Student: The target is an adhesin from Pseudomonas, with this sequence: MPAQTATLTPHQQSVLFPRPREAVGTFSVFLDGQEINIQTITVVNDPSQRILRINGRNTVGQDTVREIDIEFADHTPAGTTFNLAESEFTPTRIWLSVKTATESYVVRGVTGTLSIQQISPQLIKVQGAAVARTDTDPNGQEHDLIINFDIHT

The starting minibinder is: MTEREERIENIVDLFMSLVEEPELEKALLYFSGLNPELFTKEEIEEYLRKRFAALADAIIEEKEEEGEDEVTDEEIAQVMEAIERILFQ

In silico complex, binder last:
């Protein structure tokens, strides 16, 4: 089998193809006051963007998937709190993705905070919390998120 | 701004030429795992440019660490072949 990256060094390859890793720990999400059960947690350390990206996935039945994505700088000091209303000045983002049999949309947290309490990018270990309100979904609805995470790979 | 930054931008332009339409969405999905339907063309281009800039920076840094002169056009062409092989196999 030919190696598709045979001419790329390991560092070049890691910059071009950051790979998600499954994580364990706690990832608690309340969406509009309802707890959703996160079954799968993944983390990416993306050196090309210098970010950590955390994904939590909730699956209900065969056709409903909800995901929470949280991004922030991989060099964020422990104890940092981001204001989501000022996200254009930092790489910090929170998204809610919803797919059901009849709809598919992504909304972004546009107000609220993200707090990073502990972070170790080399070990993909991170602890934090967020309180966010999103922009509008296709039905004109804003959504409230309360998130707490303490995860590692 | 600097000669190094100009060189990176020129290399990025070459790498971006490999992913011109209709390949932008495929490249986003393949390199990042992000669903391209959720992003504008401009957002996809921005993500890819940042990724290619980091790759160009890594290439230049590795030549500097080897104590060699500047990265050659042939070396850049070899990386472009690798990218192209990945995307169009």
């Amino acid at each position: 089998m030919p190696a598709q990256t045979a001419t790329l060094t390991p560092h070049q390859q890691s910059v071009l193809f950051p790979r998600p890793r499954e994580a364990v720990g706690t990832f608690s999400v309340f969406l509009d006051g309802q707890e959703i059960n996160i079954q799968t947690i993944t983390v990416v350390n993306d050196p090309s963007q210098r970010i950590l990206r955390i994904n939590g996935r909730n699956t209900v039945g065969q056709d409903t998937v909800r995901e929470i994505d949280i991004e922030f700088a991989d060099h964020t000091p422990a104890g940092t709190t981001f204001n989501l209303a000022e996200s254009e000045f930092t790489p910090t983002r929170i998204w809610l993705s919803v797919k059901t049999a009849t709809e598919s949309y992504v909304v972004r947290g546009v107000t609220g905070t993200l707090s990073i309490q502990q972070i170790s990018p080399q070990l993909i270990k991170v602890q934090g919390a967020a309180v966010a309100r999103t922009d509008t979904d296709p039905n004109g609805q804003e959504h409230d998120l309360i998130i707490n995470f303490d995860i590692h790979t | 701004m600097t000669e190094r930054e100009e060189r990176i931008e020129n290399i990025v332009d070459l790498f971006m030429s490999l992913v011109e339409e209709p390949e932008l969405e495929k490249a986003l999905l393949y390199f990042s795992g992000l669903n391209p339907e959720l992003f504008t063309k401009e957002e996809i281009e921005e993500y890819l440019r940042k990724r290619f800039a980091a790759l160009a920076d890594a290439i230049i840094e590795e030549k500097e660490e080897e104590g060699e002169d500047e990265v050659t056009d042939e070396e850049i062409a070899q990386v472009m072949e690798a990218i192209e092989r990945i995307l169009f196999q």

Everything said here about structure and binding comes from computational prediction rather than measurement.

How would you rate changing the binder's Phe52 to Leu?

Tutor: Most likely neutral, by the prediction. Phe52, in helix 3, rests against the target's Leu16, which the smaller leucine only grazes. That contact seems to matter little, and the starting design remains the current lead.

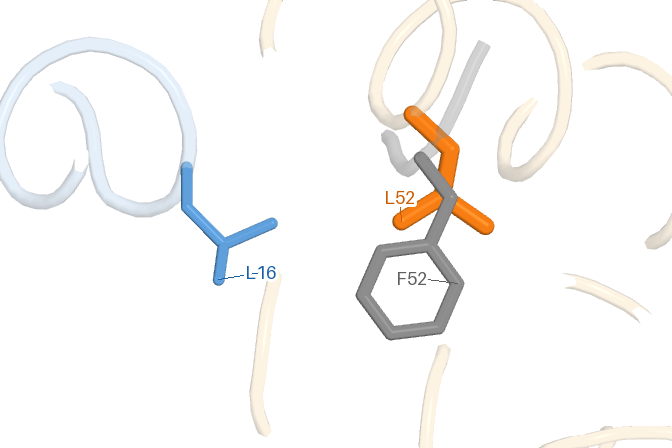
Phe52 to Leu beside the target's Leu16, with the old side chain in gray, the new one in orange and target residues in blue. Throughout, dashed lines are the polar contacts of just the one model drawn; the text follows the consensus of the predictions, so the two can differ.

Student: Is Ser32 to Gln with Phe39 to Asp enhancing, neutral or detrimental for affinity?

Tutor: Strongly enhancing, as modelled, and this mutant becomes the current lead. Ser32 in helix 2 only brushed the target's Arg53, loop residue Phe39 had no stable partner, and neither replacement holds a contact. Instead, the binder shifts. Its Leu34 now meets the target's Pro18 and hydrogen-bonds through the backbone to Arg53, and its Pro36 reaches Trp95, while its Glu43 loses a salt bridge to Arg108. The new placement may explain the gain, but neither substitution can be credited separately.

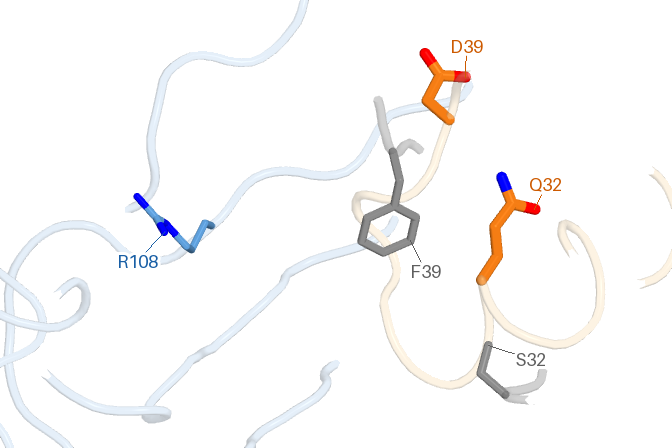
Ser32 to Gln and Phe39 to Asp, shown with the target's Arg108.

Student: Rank Phe31 to Leu with Leu34 to Phe against the current lead. Which binds more strongly?

Tutor: The current lead is predicted to, by a wide margin. In helix 2, Phe31 lies against the target's Phe17, and leucine loses that aromatic pairing. Phe34 keeps the contacts with the target's Pro18 and Arg53 but gives up Val44. Either loss could contribute.

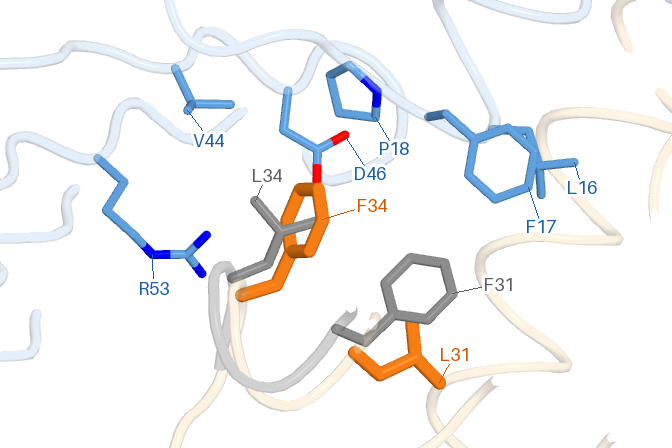
Phe31 to Leu and Leu34 to Phe, near the target's Phe17, Pro18, Val44 and Arg53.

Student: Is Phe31 to Leu with Arg51 to Lys a gain or a loss?

Tutor: Seemingly a large loss in predicted binding. Leu31 again misses the target's Phe17, and the neighboring Tyr30 lets go of it too. In helix 3, Lys51 preserves arginine's salt bridge to the target's Asp46 and hydrogen bond to Ser48, while its bond to the target backbone moves from Val15 to Leu16. With so much retained there, I suspect position 31.

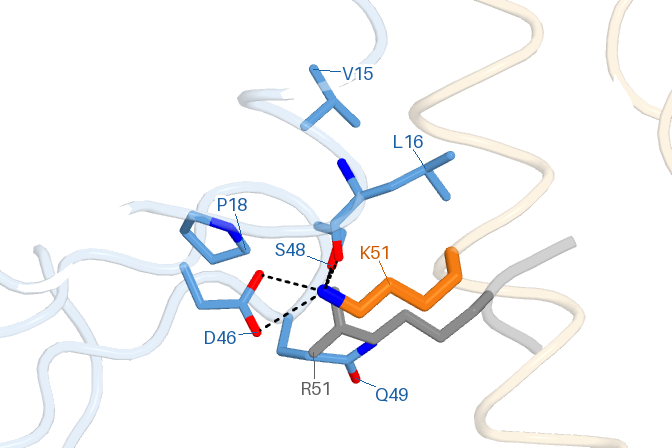
Arg51 to Lys among the target's Val15, Leu16, Asp46 and Ser48.

Student: True or false: Phe31 to Gly with Ala82 to Leu would favor binding.

Tutor: False; it is expected to disfavor binding heavily. Glycine leaves no side chain to meet the target's Phe17 and tends to destabilize helices. In helix 4, Ala82 fits against the target's Ala6, Thr7 and Leu8, and the bulkier leucine keeps only the last two. Their separate costs are unknown.

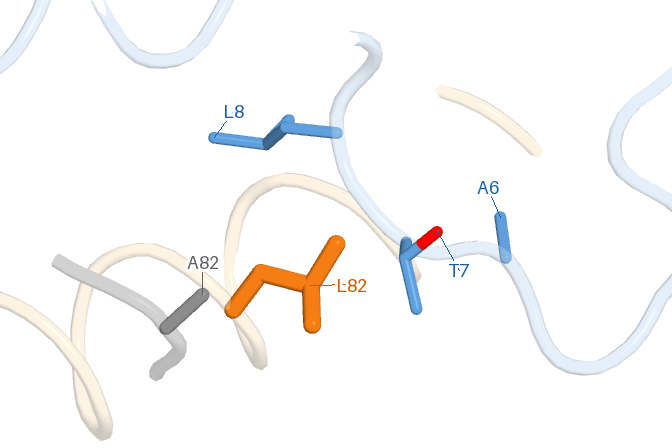
Ala82 to Leu beside the target's Ala6, Thr7 and Leu8.

Student: How do you rate Leu34 to Met?

Tutor: Most likely beneficial, the prediction says, so it becomes the current lead. Methionine trades leucine's contacts with the target's Pro18 and Val44 for Pro20, keeping the backbone hydrogen bond to Arg53. The binder's Glu37 also gains a salt bridge to Arg53, though it loses a hydrogen bond to Trp95 and sits near the like-charged Glu71. A flexible, unbranched side chain may suit this nonpolar patch better.

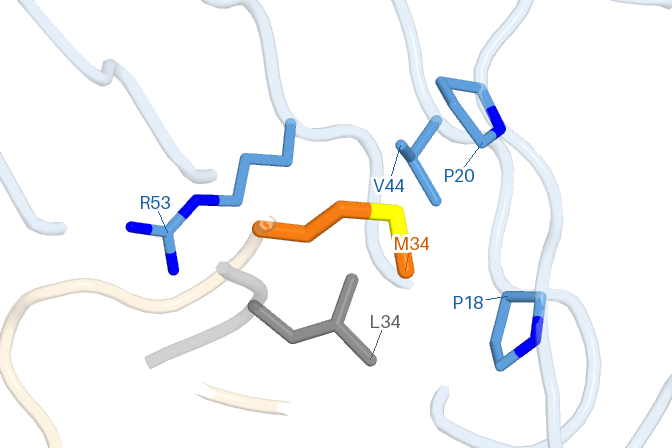
Leu34 to Met with the target's Pro18, Pro20, Val44 and Arg53.

Student: How would you classify Ala58 to Ser?

Tutor: Detrimental to computed affinity. Ala58 in helix 3 lightly touches the target's His11 and Val15, and serine is just as marginal, near His11 and Gln12. Elsewhere, the binder's Phe31 loses the target's Phe17, and its Ile59 loses Gln12. Serine's lower helix propensity might unsettle the fit.

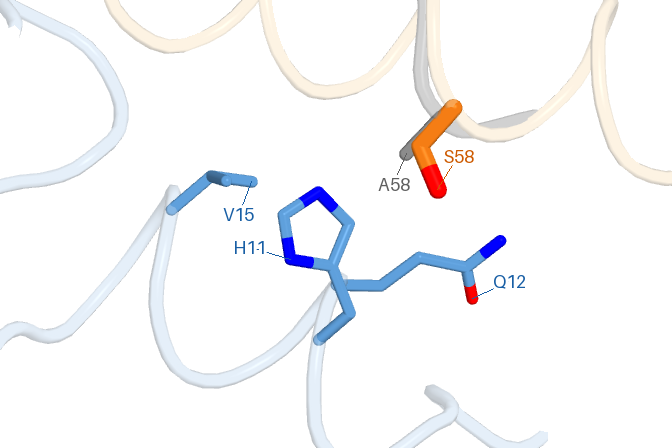
Ala58 to Ser near the target's His11, Gln12 and Val15.

Student: Which ranks higher, the current lead or a mutant with Pro36 to Ala and Lys50 to Arg?

Tutor: The current lead, with far stronger predicted binding. Pro36 skims the target around Arg53 and Val106, whereas alanine has no lasting contact. Arg50 loses the backbone hydrogen bond that Lys50 made with the target's Gln49. The binder's Met34 also releases Pro20 and Arg53, so perhaps the rigid proline holds its loop and the adjoining helix in place.

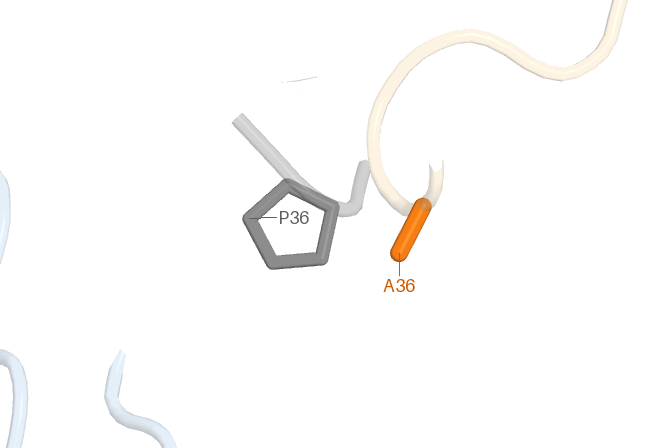
Pro36 to Ala, with the old binder overlaid on the new pose and no target residue close enough to draw.

Student: Gain or loss for Arg51 to Lys with Glu61 to Asp?

Tutor: Seemingly a gain in the models, and this pair is carried into the current lead. Lys51 gives up arginine's contact with the target's Pro18 but keeps Asp46 and Ser48, and hydrogen-bonds to the backbone of both Val15 and Leu16. Its charged tip appears well suited to that cluster of oxygens. Further along helix 3, Glu61 only grazed the target's His11, and aspartate makes no stable contact. Lysine is the tempting explanation, but it is not isolated.

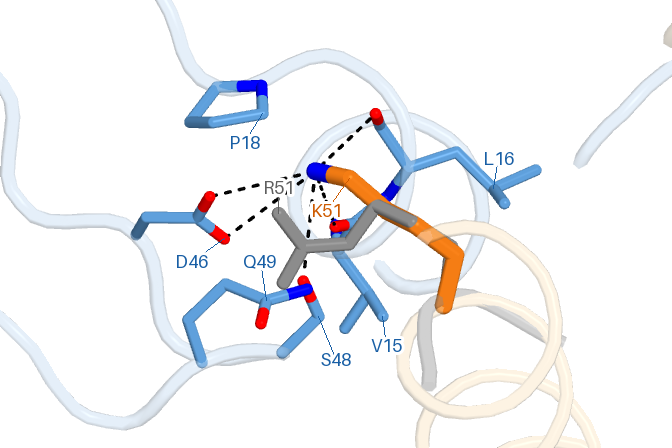
Arg51 to Lys with the target's Val15, Leu16, Pro18, Asp46 and Ser48.

Student: True or false: Lys50 to His with Leu55 to Asp would favor binding.

Tutor: False; predicted binding falls sharply. His50 drops lysine's contact with the target's Gln49. Leu55, also in helix 3, covered the target's Gln12 and Leu16. Aspartate keeps Leu16 and hydrogen-bonds to Ser48, but brings a negative charge close to Asp46. Repulsion and the loss of a hydrophobic side chain plausibly outweigh the new bond.

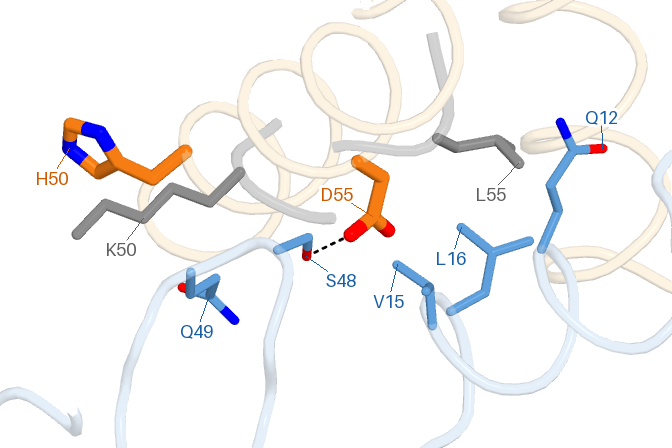
Lys50 to His and Leu55 to Asp near the target's Gln12, Leu16, Ser48 and Gln49.

Student: What is your rating of Phe31 to Leu with Ile86 to Ala?

Tutor: Most likely very harmful to modelled binding. Both original residues press on the target's Phe17. Ala86 in helix 4 still reaches it, but Leu31 does not, and the binder's Tyr30 slips off too. Thinning the hydrophobic cover around that ring is a likely cause.

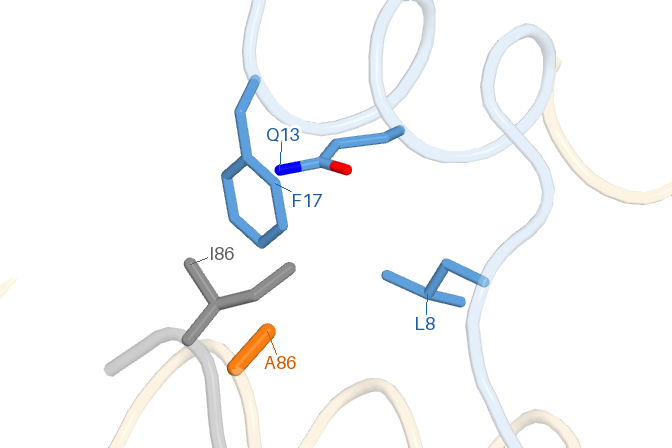
Ile86 to Ala near the target's Leu8, Gln13 and Phe17.

Student: Is Met80 to Val enhancing, neutral or detrimental?

Tutor: It is predicted to be detrimental. Neither residue holds a target contact, so any effect is presumably indirect. The binder's Ile83 loses the target's Leu8, and its Leu87 loses Phe17. Valine, branched close to the backbone, may disturb how helix 4 sits.

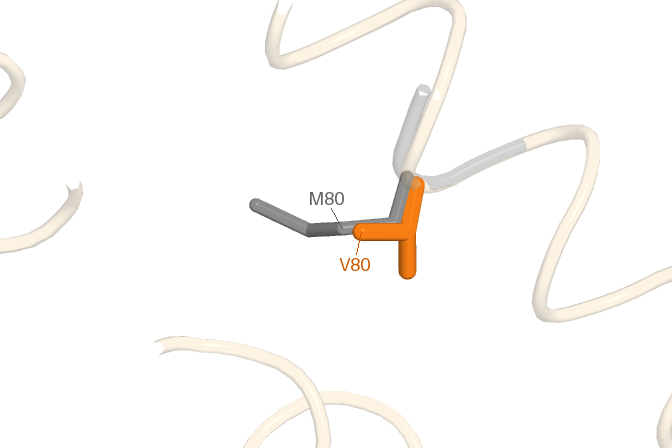
Met80 to Val, with no target residue near enough to show.

Student: How does Lys51 to Met with Ala58 to Ser rank against the current lead?

Tutor: The current lead is expected to bind much more strongly. Methionine still touches the target's Leu16 but forfeits lysine's salt bridge and hydrogen bonds. Ser58 loosens alanine's contact with the target's His11, and the whole binder shifts. That serine was already unfavorable alone, but the steeper drop suggests the polar network matters.

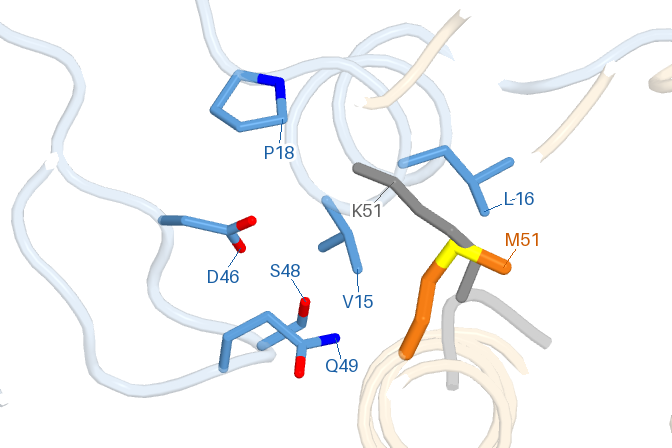
Lys51 to Met among the target's Val15, Leu16, Asp46 and Ser48.

Student: Would Lys50 to Arg with Ala54 to Lys be a gain or a loss?

Tutor: Seemingly a loss, as computed. Arg50 adds a hydrogen bond to the existing contact with the target's Gln49, and Lys54 reaches beyond alanine's partner, Ser48, to Val15 and Pro47. The binder's Ile83 does lose the target's Leu8, but the contacts offer no clear explanation.

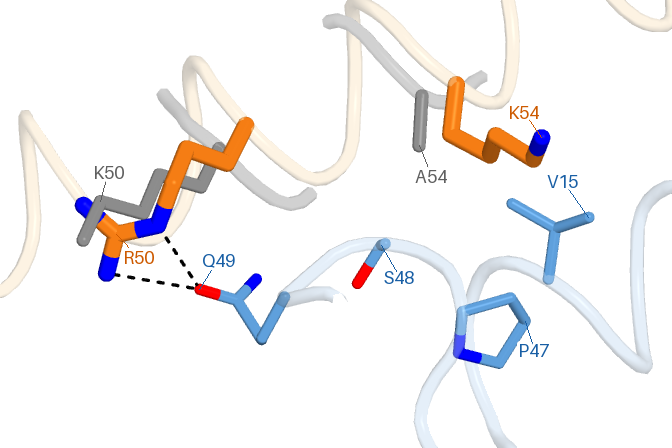
Lys50 to Arg and Ala54 to Lys beside the target's Val15, Pro47, Ser48 and Gln49.

Student: True or false: Asn35 to Gly with Glu62 to Asp would favor binding.

Tutor: False; it should disfavor binding greatly, by the prediction. Asn35 only brushed the target's Arg53 and Glu71, and glycine has no stable contact. Asp62 retains glutamate's hydrogen bonds to the target's Thr9 and Gln12 but no longer nestles against Gln12. The binder's Tyr30, Met34 and Leu55 each lose a nonpolar contact. A floppier loop, a shorter reach, or both could be responsible.

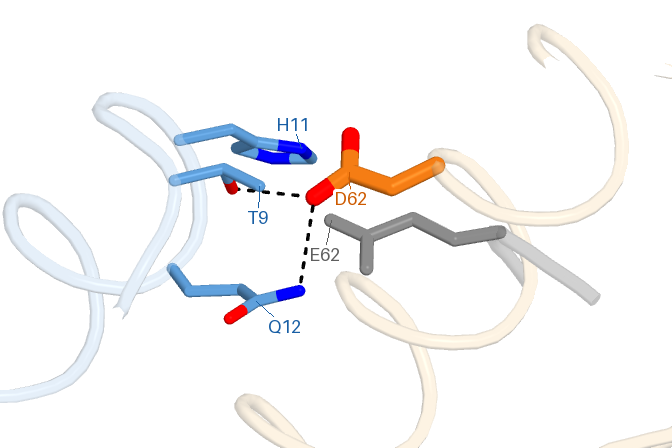
Glu62 to Asp with the target's Thr9, His11 and Gln12.

Student: How would you rate Tyr30 to Lys with Glu37 to Val?

Tutor: Most likely harmful to predicted binding. Lys30 scarcely reaches the target's Phe17, where tyrosine sat. Val37 keeps the target's Trp95 and removes the like charge near Glu71, but sacrifices the salt bridge to Arg53. The binder's Met34 loses Pro20 and Arg53 too. Any relief from repulsion apparently fails to cover these losses.

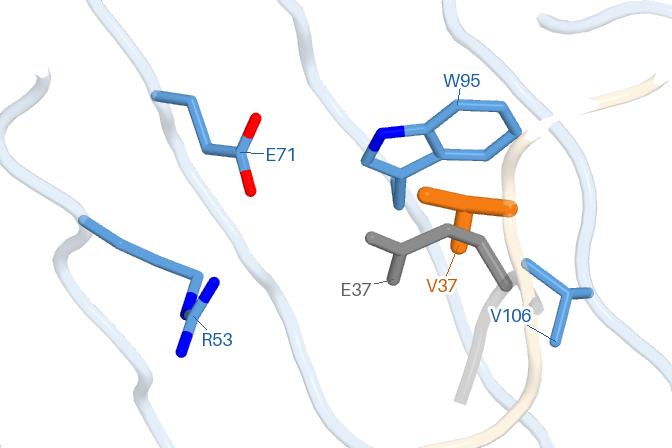
Glu37 to Val near the target's Arg53, Glu71 and Trp95.

Student: How do you classify Lys51 to Gln with Gln78 to Ile?

Tutor: Strongly detrimental in the models. Gln51 hydrogen-bonds to the target's Ser48, Gln49 and Leu16 backbone, but cannot form the salt bridge to Asp46. In helix 4, Ile78 settles against the target's Ala6, which glutamine only skimmed. Together with the Met51 mutant, this suggests that position 51 needs its positive charge, though both carry a second substitution.

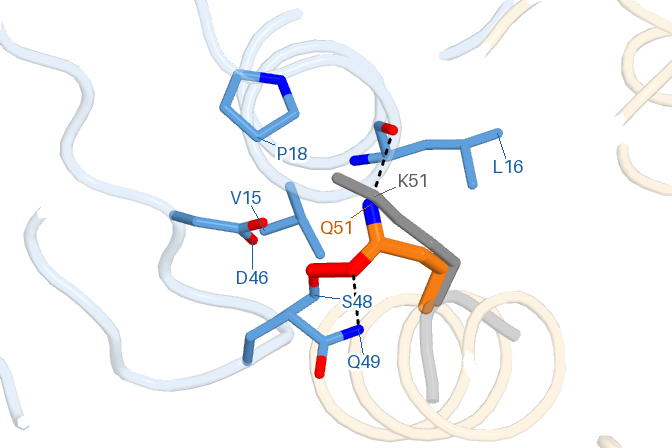
Lys51 to Gln with the target's Leu16, Asp46, Ser48 and Gln49.

Student: Which binds more strongly, the current lead or Phe31 to Leu alone?

Tutor: The current lead, by a large predicted margin. Leucine again loses the target's Phe17. The binder's Met34 releases Pro20 and Arg53, and its Glu37 switches its salt bridge from Arg53 to Arg108. This substitution is costly by itself, so it could account for much of the decline in the earlier pairs containing it.

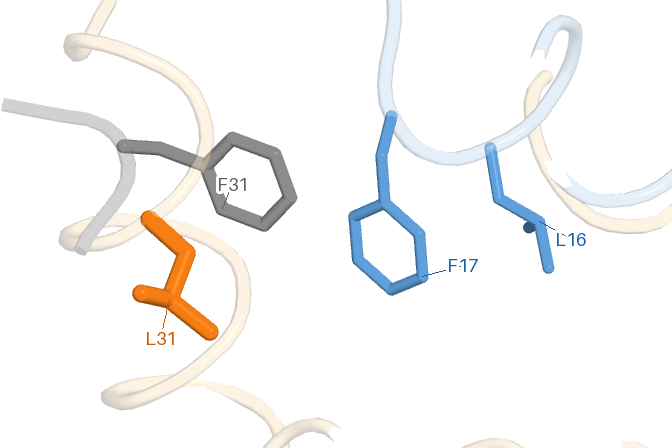
Phe31 to Leu beside the target's Leu16 and Phe17.

Student: Which design is best overall?

Tutor: The one carrying Ser32 to Gln, Leu34 to Met, Phe39 to Asp, Arg51 to Lys and Glu61 to Asp. It is predicted to bind far better than the start, with a confidently modelled interface. Its sequence is: MTEREERIENIVDLFMSLVEEPELEKALLYFQGMNPELDTKEEIEEYLRKKFAALADAIIDEKEEEGEDEVTDEEIAQVMEAIERILFQ

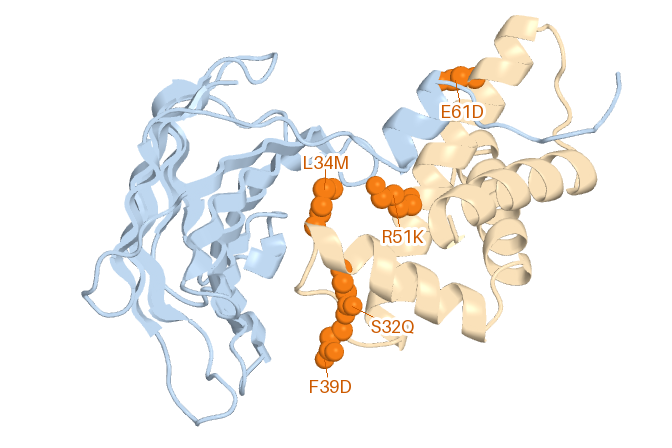
The final complex, with the target pale blue, the binder pale orange and the side chains that differ from the start as orange spheres.

Student: What does this target want from a binder?

Tutor: The predictions favor a hydrophobic cluster around the target's Phe17, formed by the binder's Tyr30, Phe31, Ile86 and Leu87, with the clearest evidence for the aromatic ring at 31. They also favor a positive side chain at binder position 51, facing the target's Asp46, Ser48 and nearby backbone, with hydrophobic Leu55 against Leu16.

Around these, the preferred design places flexible Met34 on the target's Pro20, acidic Glu37 by Arg53, Glu62 within hydrogen-bonding reach of Thr9 and Gln12, and small alanines at 58 and 82 against His11 and Ala6 to Leu8. Away from direct contact, the models favor the Gln32 and Asp39 pair and keeping Met80.

They argue against shrinking Phe31, neutralizing position 51, or putting an acid near the target's Asp46. Less certainly, they discourage loosening the binder's loop at Asn35 and Pro36, or lengthening side chains at 50 and 54 merely to add contacts.